Side-chain swaps in a minibinder against a MarR family regulator

The site on this DNA-binding MarR family transcriptional regulator from Actinomycetes posed a mixed chemical problem. Small and aliphatic residues lay beside exposed backbone, a histidine and several arginines, so a binder had to cover greasy surface without stranding polar groups. A script chose swaps in a 68-residue helical minibinder, making each variant from the best design so far, called the parent. All structures and binding effects were computed, not measured.

Target: MNQQRQRVLDGLRELAAIQSELGRRYARSRQMHPTDAAAIVEIITAEEHGRPLTPARLAERIGLTTGATSILLNRLEDAGHIVRTRENSDRRIVTLHSTPDIRADADDYYEPLAHRLDAALHDHSPAELALIEATVDRLRSTINAYLEDPR

Starting binder: PETLESAVDFFEELLRGAREPAAKLAAVGDDDELEREVRHRLRLAADEMEWSIERYPGAEERFRRVLQ

In the starting model, the binder's first helix laid Phe10, Glu13 and Leu14 against the target helix carrying Ala68. Its second helix placed His40 by target Ile62, and Glu48 and Trp51 by target His33.

1. Against the target, the F10Y/E13R/R41L variant was predicted to perform far worse than the parent. No reliable complex emerged. Binder Phe10 had nestled among target Thr35, Leu64, Ala68, Ile71 and Leu72, a largely nonpolar patch where an added hydroxyl might lack a partner. The other swaps reversed the charge of Glu13 and removed that of the peripheral Arg41, so the cause could not be isolated.

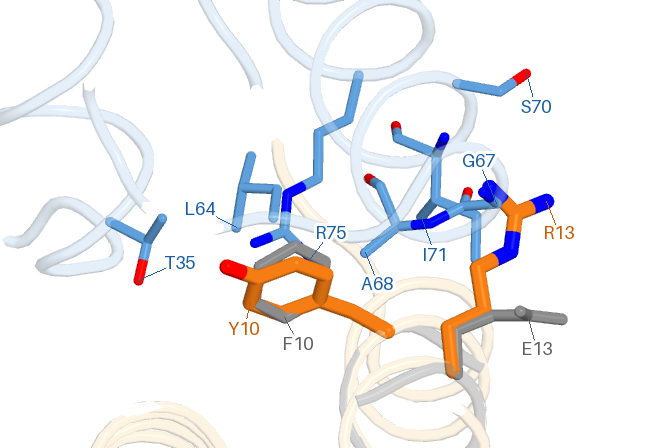
F10Y and E13R laid onto the parent's pose near target Thr35, Ala68 and Ile71, with old side chains gray, new ones orange and target residues blue. Dashes in these pictures mark polar contacts in a single prediction; only those that persist from model to model count as bonds in the text.

2. The predicted affinity of the E13D variant came out far behind the parent's, and its placement became uncertain. Binder Glu13 had lain along target Gly67, Ala68 and Ile71. Aspartate kept the charge but was one methylene shorter, suggesting that reach mattered over this shallow surface.

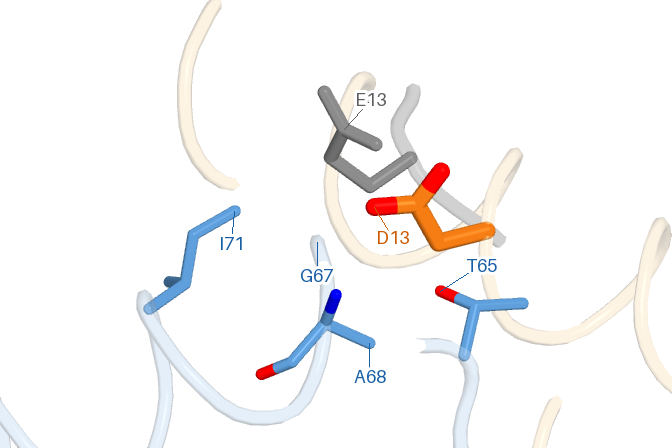
E13D beside target Thr65, Gly67, Ala68 and Ile71.

3. The modelled interaction between the target and the S6T/H40Y/R41E/E48L variant suffered badly, leaving no dependable pose. Binder Ser6 and Arg41 had only grazed the target. His40, however, had hydrogen-bonded to the backbone of target Ile62, and Glu48 had bonded to His33 and formed a salt bridge with Arg75. Leucine could supply neither of the glutamate's bonds, a plausible contributor.

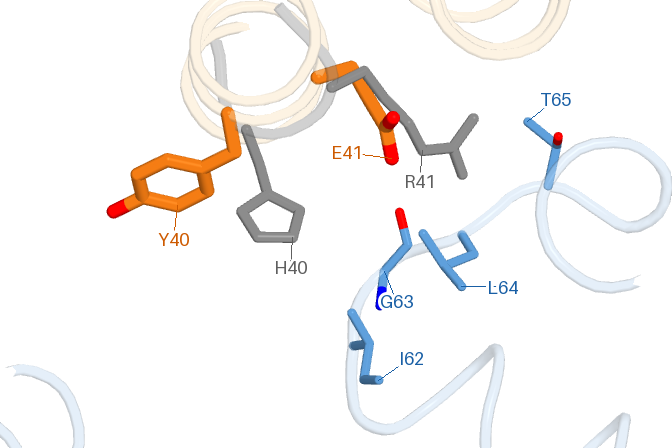
H40Y and R41E laid onto the parent's pose beside target Ile62, Gly63, Leu64 and Thr65.

4. The R64D variant performed on par with the parent in the predictions and was not kept. Binder position 64, on the third helix, made no lasting target contact with either side chain, consistent with its tolerating a charge reversal.

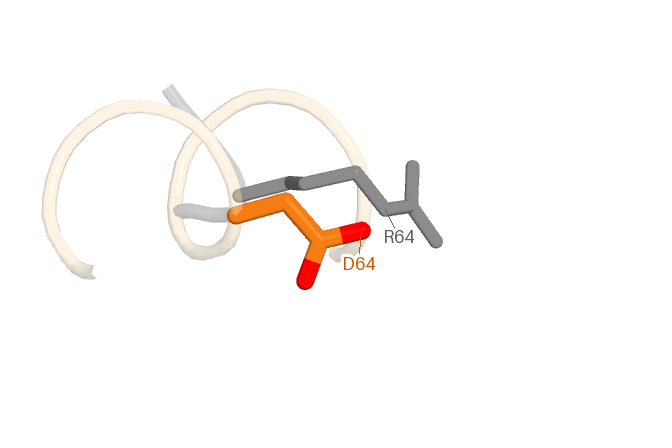
R64D, with no target residue close enough to draw.

5. Set against the parent, the computed affinity of the D47E variant came out about even. Binder Asp47 merely brushed target Pro34, and the longer glutamate did the same. The parent stayed.

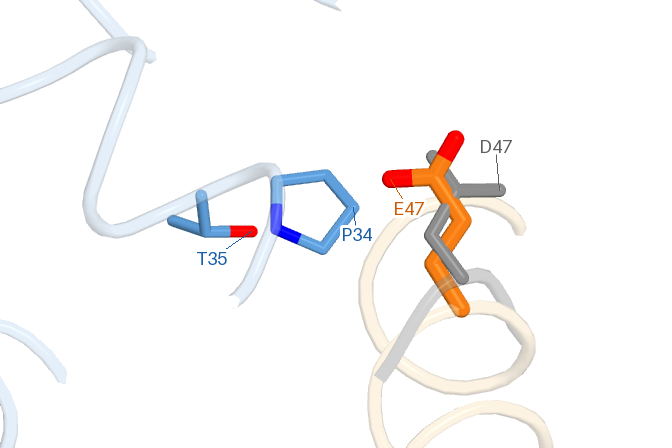
D47E beside target Pro34 and Thr35.

6. With L14A/R41L/E48V, the predicted interaction suffered severely. The variant had no credible docked position. Alanine shortened a binder side chain that had rested on target Ala68, leucine replaced the peripheral Arg41, and valine removed the carboxylate serving target His33 and Arg75. A nonpolar residue at binder position 48 had again accompanied a large loss, though again in company.

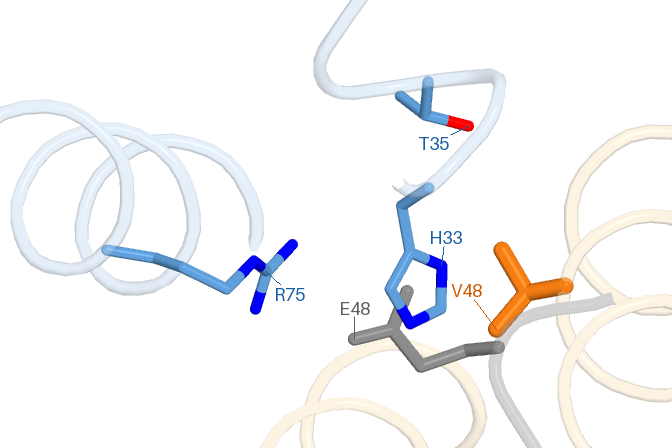
E48V beside target His33, Thr35 and Arg75.

7. The F63M variant was predicted to outperform the parent and replaced it. Neither side chain at this third-helix position held a target contact, yet the interface changed. Binder Glu13 gained a hydrogen bond to target Thr65, Arg41 settled on Gly63, and Phe10 traded Leu64 for Arg75. Binder Leu14 and His40 lost their packing on Ala68 and Gly63, respectively. The flexible methionine may have acted indirectly, by adjusting how the binder's helices sat together.

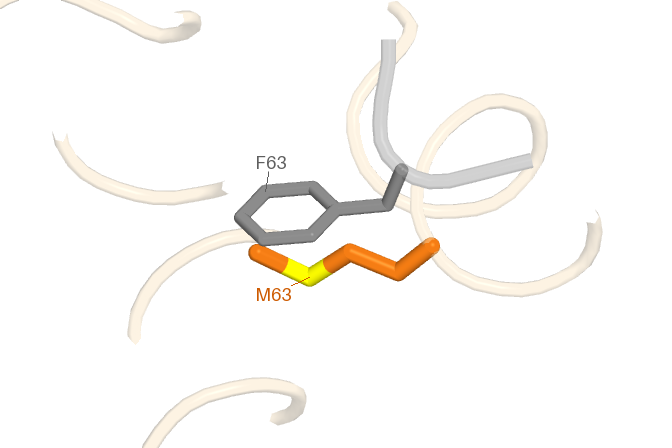
F63M, with no target residue within drawing range.

8. The expected affinity of E13L/L14V/R41H fell far behind the parent's. Binder Leu13 covered target Gly67, Ala68 and Ile71 but could not hydrogen-bond to Thr65. Val14 remained marginal, and His41 loosened the contact with target Gly63. Binder His40 gained packing and a backbone bond at Gly63, and Glu48 a salt bridge to Arg75, without rescuing the variant. Nonpolar coverage at position 13 seemed a poor substitute for glutamate, although that swap was not isolated.

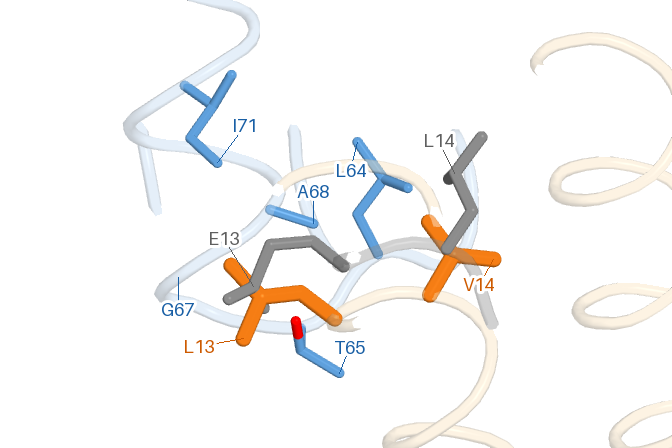
E13L and L14V beside target Leu64, Thr65, Gly67, Ala68 and Ile71.

9. The computed interaction was essentially unaffected by K24R. This first-helix swap preserved a positive charge at a binder position that engaged the target neither before nor after. It was not carried forward.

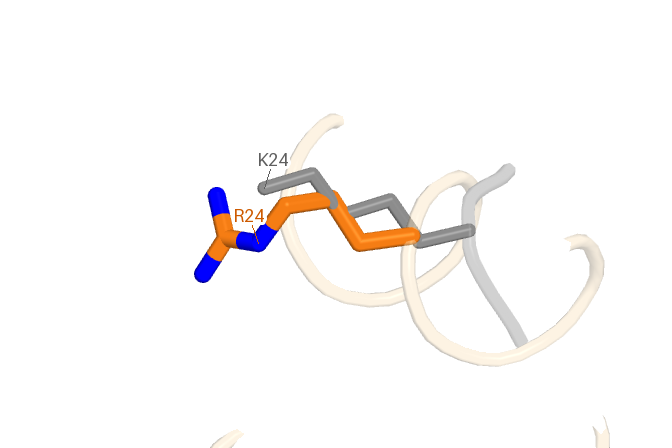
K24R, with no target residue near enough to show.

10. Against the target, F10S/E13N/L14M/W51Y was predicted to do much worse than the parent. No trustworthy pose remained. Serine removed the binder ring that had covered target Ala68, Ile71 and Leu72, and asparagine shortened and neutralized the partner of Thr65. Met14 altered a marginal contact, while Tyr51 replaced a tryptophan spanning target Gln31 to Pro34. Any effect of one swap was masked by the others.

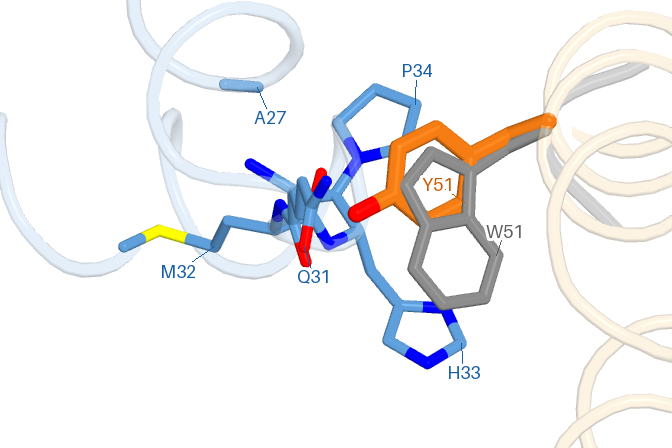
W51Y laid onto the parent's pose beside target Gln31, Met32, His33 and Pro34.

11. The predicted affinity of D30G/W51Y/R64D came out ahead, and this variant became the parent. Binder Trp51 had packed from target Gln31 to Pro34 and hydrogen-bonded to the backbone of Met32. Tyr51 retained the packing on Met32, His33 and Pro34 and bonded to the backbone of Gln31 instead, so a smaller ring evidently suited this loop. Gly30, in a binder loop, and Asp64 made no steady target contact. R64D alone had been neutral earlier, but the gain could not be assigned to one swap.

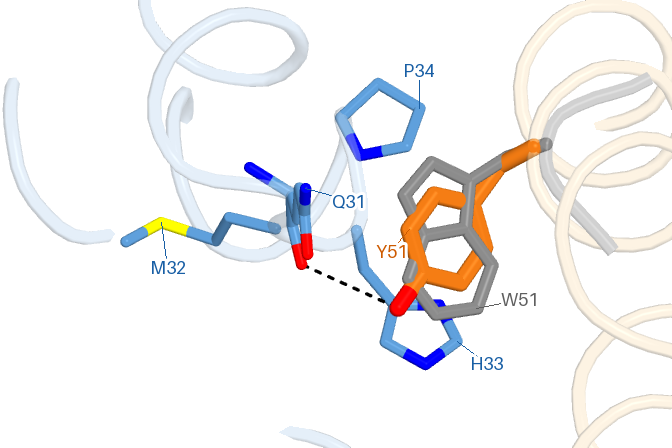
W51Y beside target Gln31, Met32, His33 and Pro34.

12. The modelled interaction benefited from P1Q/S6D/S52A/R65E, and all four swaps were carried forward. None of these binder positions touched the target steadily before or after, and Tyr51 even lost its bond to the backbone of target Gln31. The contacts did not explain the gain. Added negative charge facing an arginine-bearing site, or alanine's preference for helices, were possible reasons.

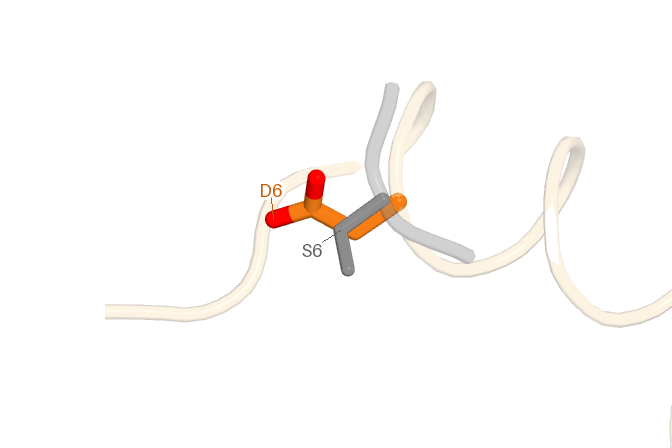
S6D, with no target residue close enough to appear.

13. The E33D variant was computed to perform about as well as the parent, which was retained. Binder residue 33, on the second helix, only skimmed target Arg151 with either acid. Unlike at position 13, losing a methylene made little difference here.

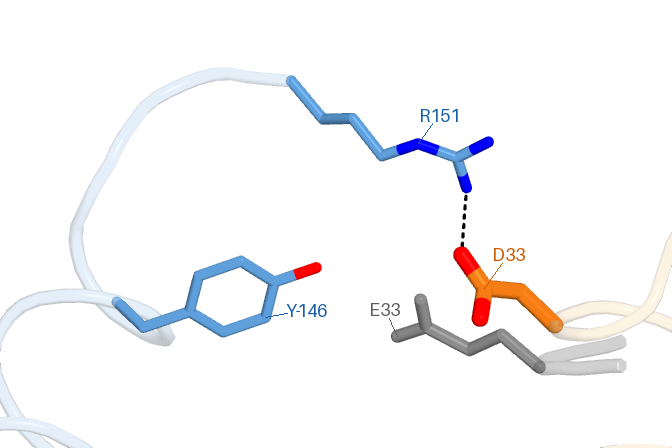
E33D near target Tyr146 and Arg151.

14. For E33D/R43D/E48W, predicted affinity came out far behind the parent's. Binder Glu48 had by then been hydrogen-bonding to target His33 and to both the side chain and backbone of Thr35. Trp48 packed on His33 and Arg75 without those bonds, and the pose shifted. Binder Glu2 lost its hold on His33, and Phe10 exchanged Thr35 for Leu64. Asp33 made no steady contact, nor did Asp43, which removed a like-charge encounter with target Arg24. Any relief from that was apparently outweighed, most plausibly by the disrupted polar network.

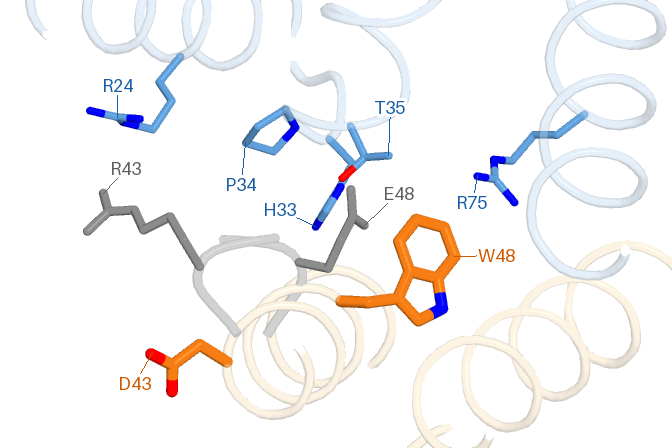
E48W and R43D near target Arg24, His33, Pro34, Thr35 and Arg75.

15. The predicted interaction suffered heavily with E33D/R41L/E48Y, and no convincing complex formed in the model. E33D had been harmless alone, and binder Arg41 only grazed target Gly63. Suspicion therefore fell mainly on Tyr48, whose bulky ring and lone hydroxyl were unlikely to reproduce a carboxylate's bonds to target His33 and Thr35.

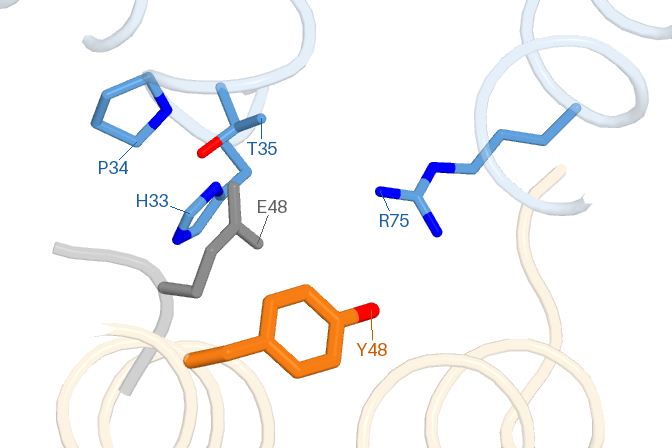
E48Y beside target His33, Pro34, Thr35 and Arg75.

16. The F10P/E13N/E33D variant was expected to perform far worse than the parent, and its binding mode was unresolved. Proline removed the binder's aromatic contact with the patch around target Ile71 and probably strained the first helix, since it has no backbone NH to donate. Asn13 also lacked the length and charge of the glutamate that reached target Thr65. Either seemed a likelier cause than the previously tolerated E33D.

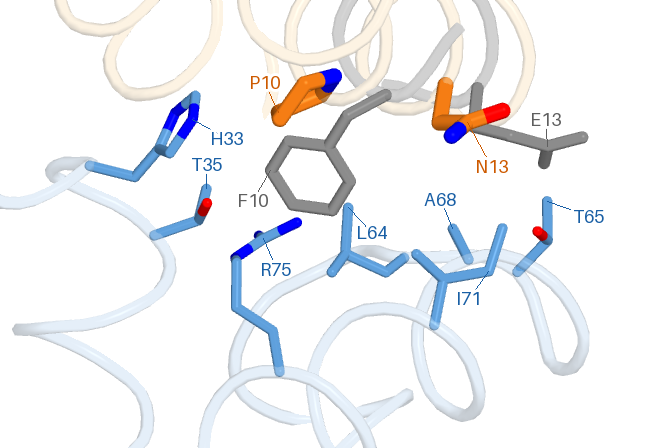
F10P and E13N near target Thr35, Thr65, Ala68, Ile71 and Arg75.

17. The modelled affinity of L44M came out level with the parent's. Binder Leu44 had packed on target Ile62. Methionine extended to Gly63 and Leu64 as well, and binder Arg41 moved onto Gly63. The broader contact brought no clear benefit, perhaps because ordering a flexible chain carried a cost, and leucine stayed.

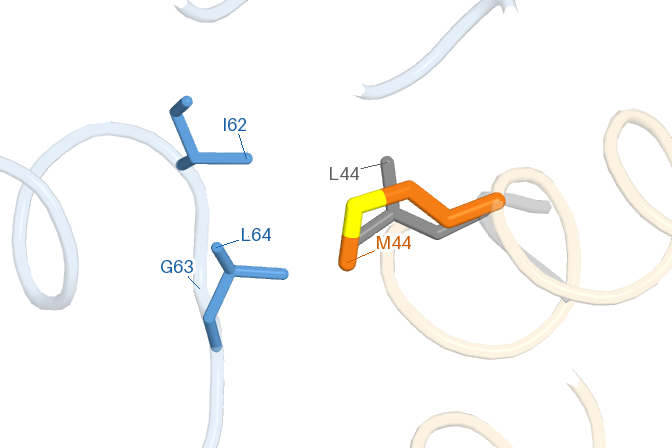
L44M beside target Ile62, Gly63 and Leu64.

18. With E13Y/H40A/D47W, the computed interaction suffered. Binder Tyr13 added packing on target Ile71 but lost the bond to Thr65, and Ala40 gave up the bond to the backbone of Ile62. Trp47 reached target Arg24 as well as Pro34. Binder Leu44 and Glu48 gained packing on Thr35, while Phe10 slipped off Leu72. Taken together, the extra surface contact did not appear to repay the lost hydrogen bonds.

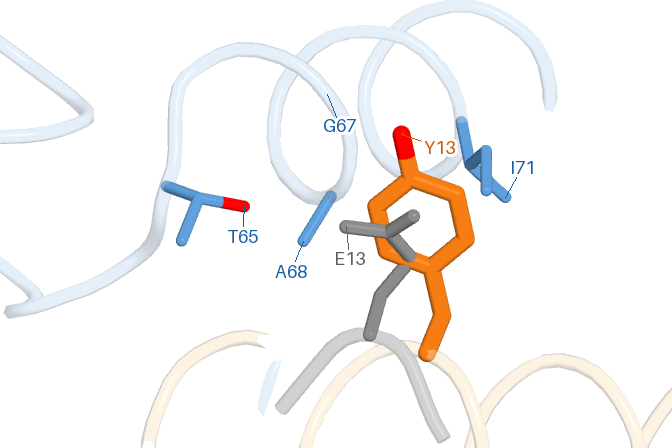
E13Y beside target Thr65, Gly67, Ala68 and Ile71.

19. Against the target, Q1H/K24E/R41Y was predicted to perform worse than the parent. Binder positions 1 and 24 remained out of contact. Tyr41 packed on target Gly63 and Thr65, where arginine had hardly engaged, and binder His40 gained packing and a backbone bond at Gly63. These added contacts did not account for the decline.

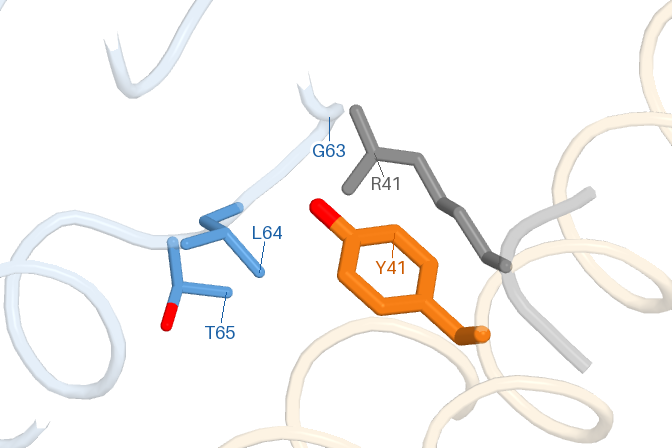
R41Y beside target Gly63, Leu64 and Thr65.

The best design overall was variant 12, carrying P1Q/S6D/D30G/W51Y/S52A/F63M/R64D/R65E. Its interface was modelled with confidence, and its predicted binding was far better than the starting design's.

Final binder: QETLEDAVDFFEELLRGAREPAAKLAAVGGDDELEREVRHRLRLAADEMEYAIERYPGAEERMDEVLQ

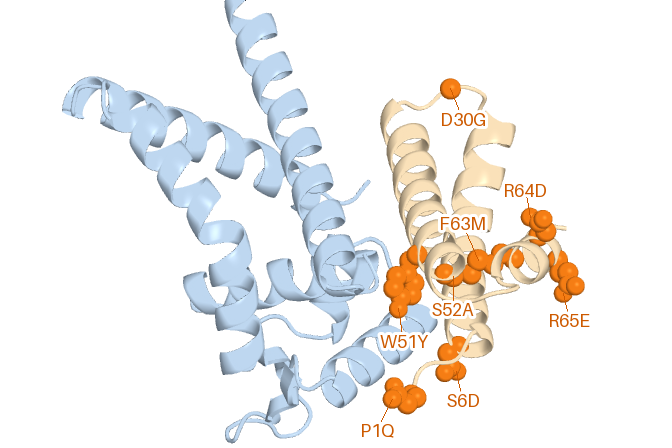
The whole final complex, with the target pale blue, the binder pale orange and side chains that differ from the start as orange spheres.

For this target, the predictions favored a first helix presenting Phe10 to target Thr35, Ala68, Ile71, Leu72 and Arg75, with Glu13 lying over Gly67 and Ala68 and bonding to Thr65. Glu13 had the most direct support, since shortening it alone caused a large loss. Phenylalanine was never replaced successfully, but was only changed together with Glu13.

On the second helix, they favored Glu48 to hydrogen-bond with target His33 and Thr35, an aromatic ring at 51 over Met32 to Pro34, leucine or methionine at 44 against Ile62, and His40 for that residue's backbone. In the final model, binder Asp47 rested on target Pro34, while Glu2 and Glu50 formed salt bridges with target Arg75 and Arg28, respectively. Binder Arg43 still sat near the like charge of target Arg24.

The predictions argued against shortening Glu13, trading Glu13 or Glu48 for aliphatic or aromatic residues, and replacing Arg41, although the last two lessons rested on combined swaps. Extra contact alone did not reliably help. Of the retained swaps, only W51Y lay at the interface, so the predictions favored preserving the main contacts while varying the scaffold behind them.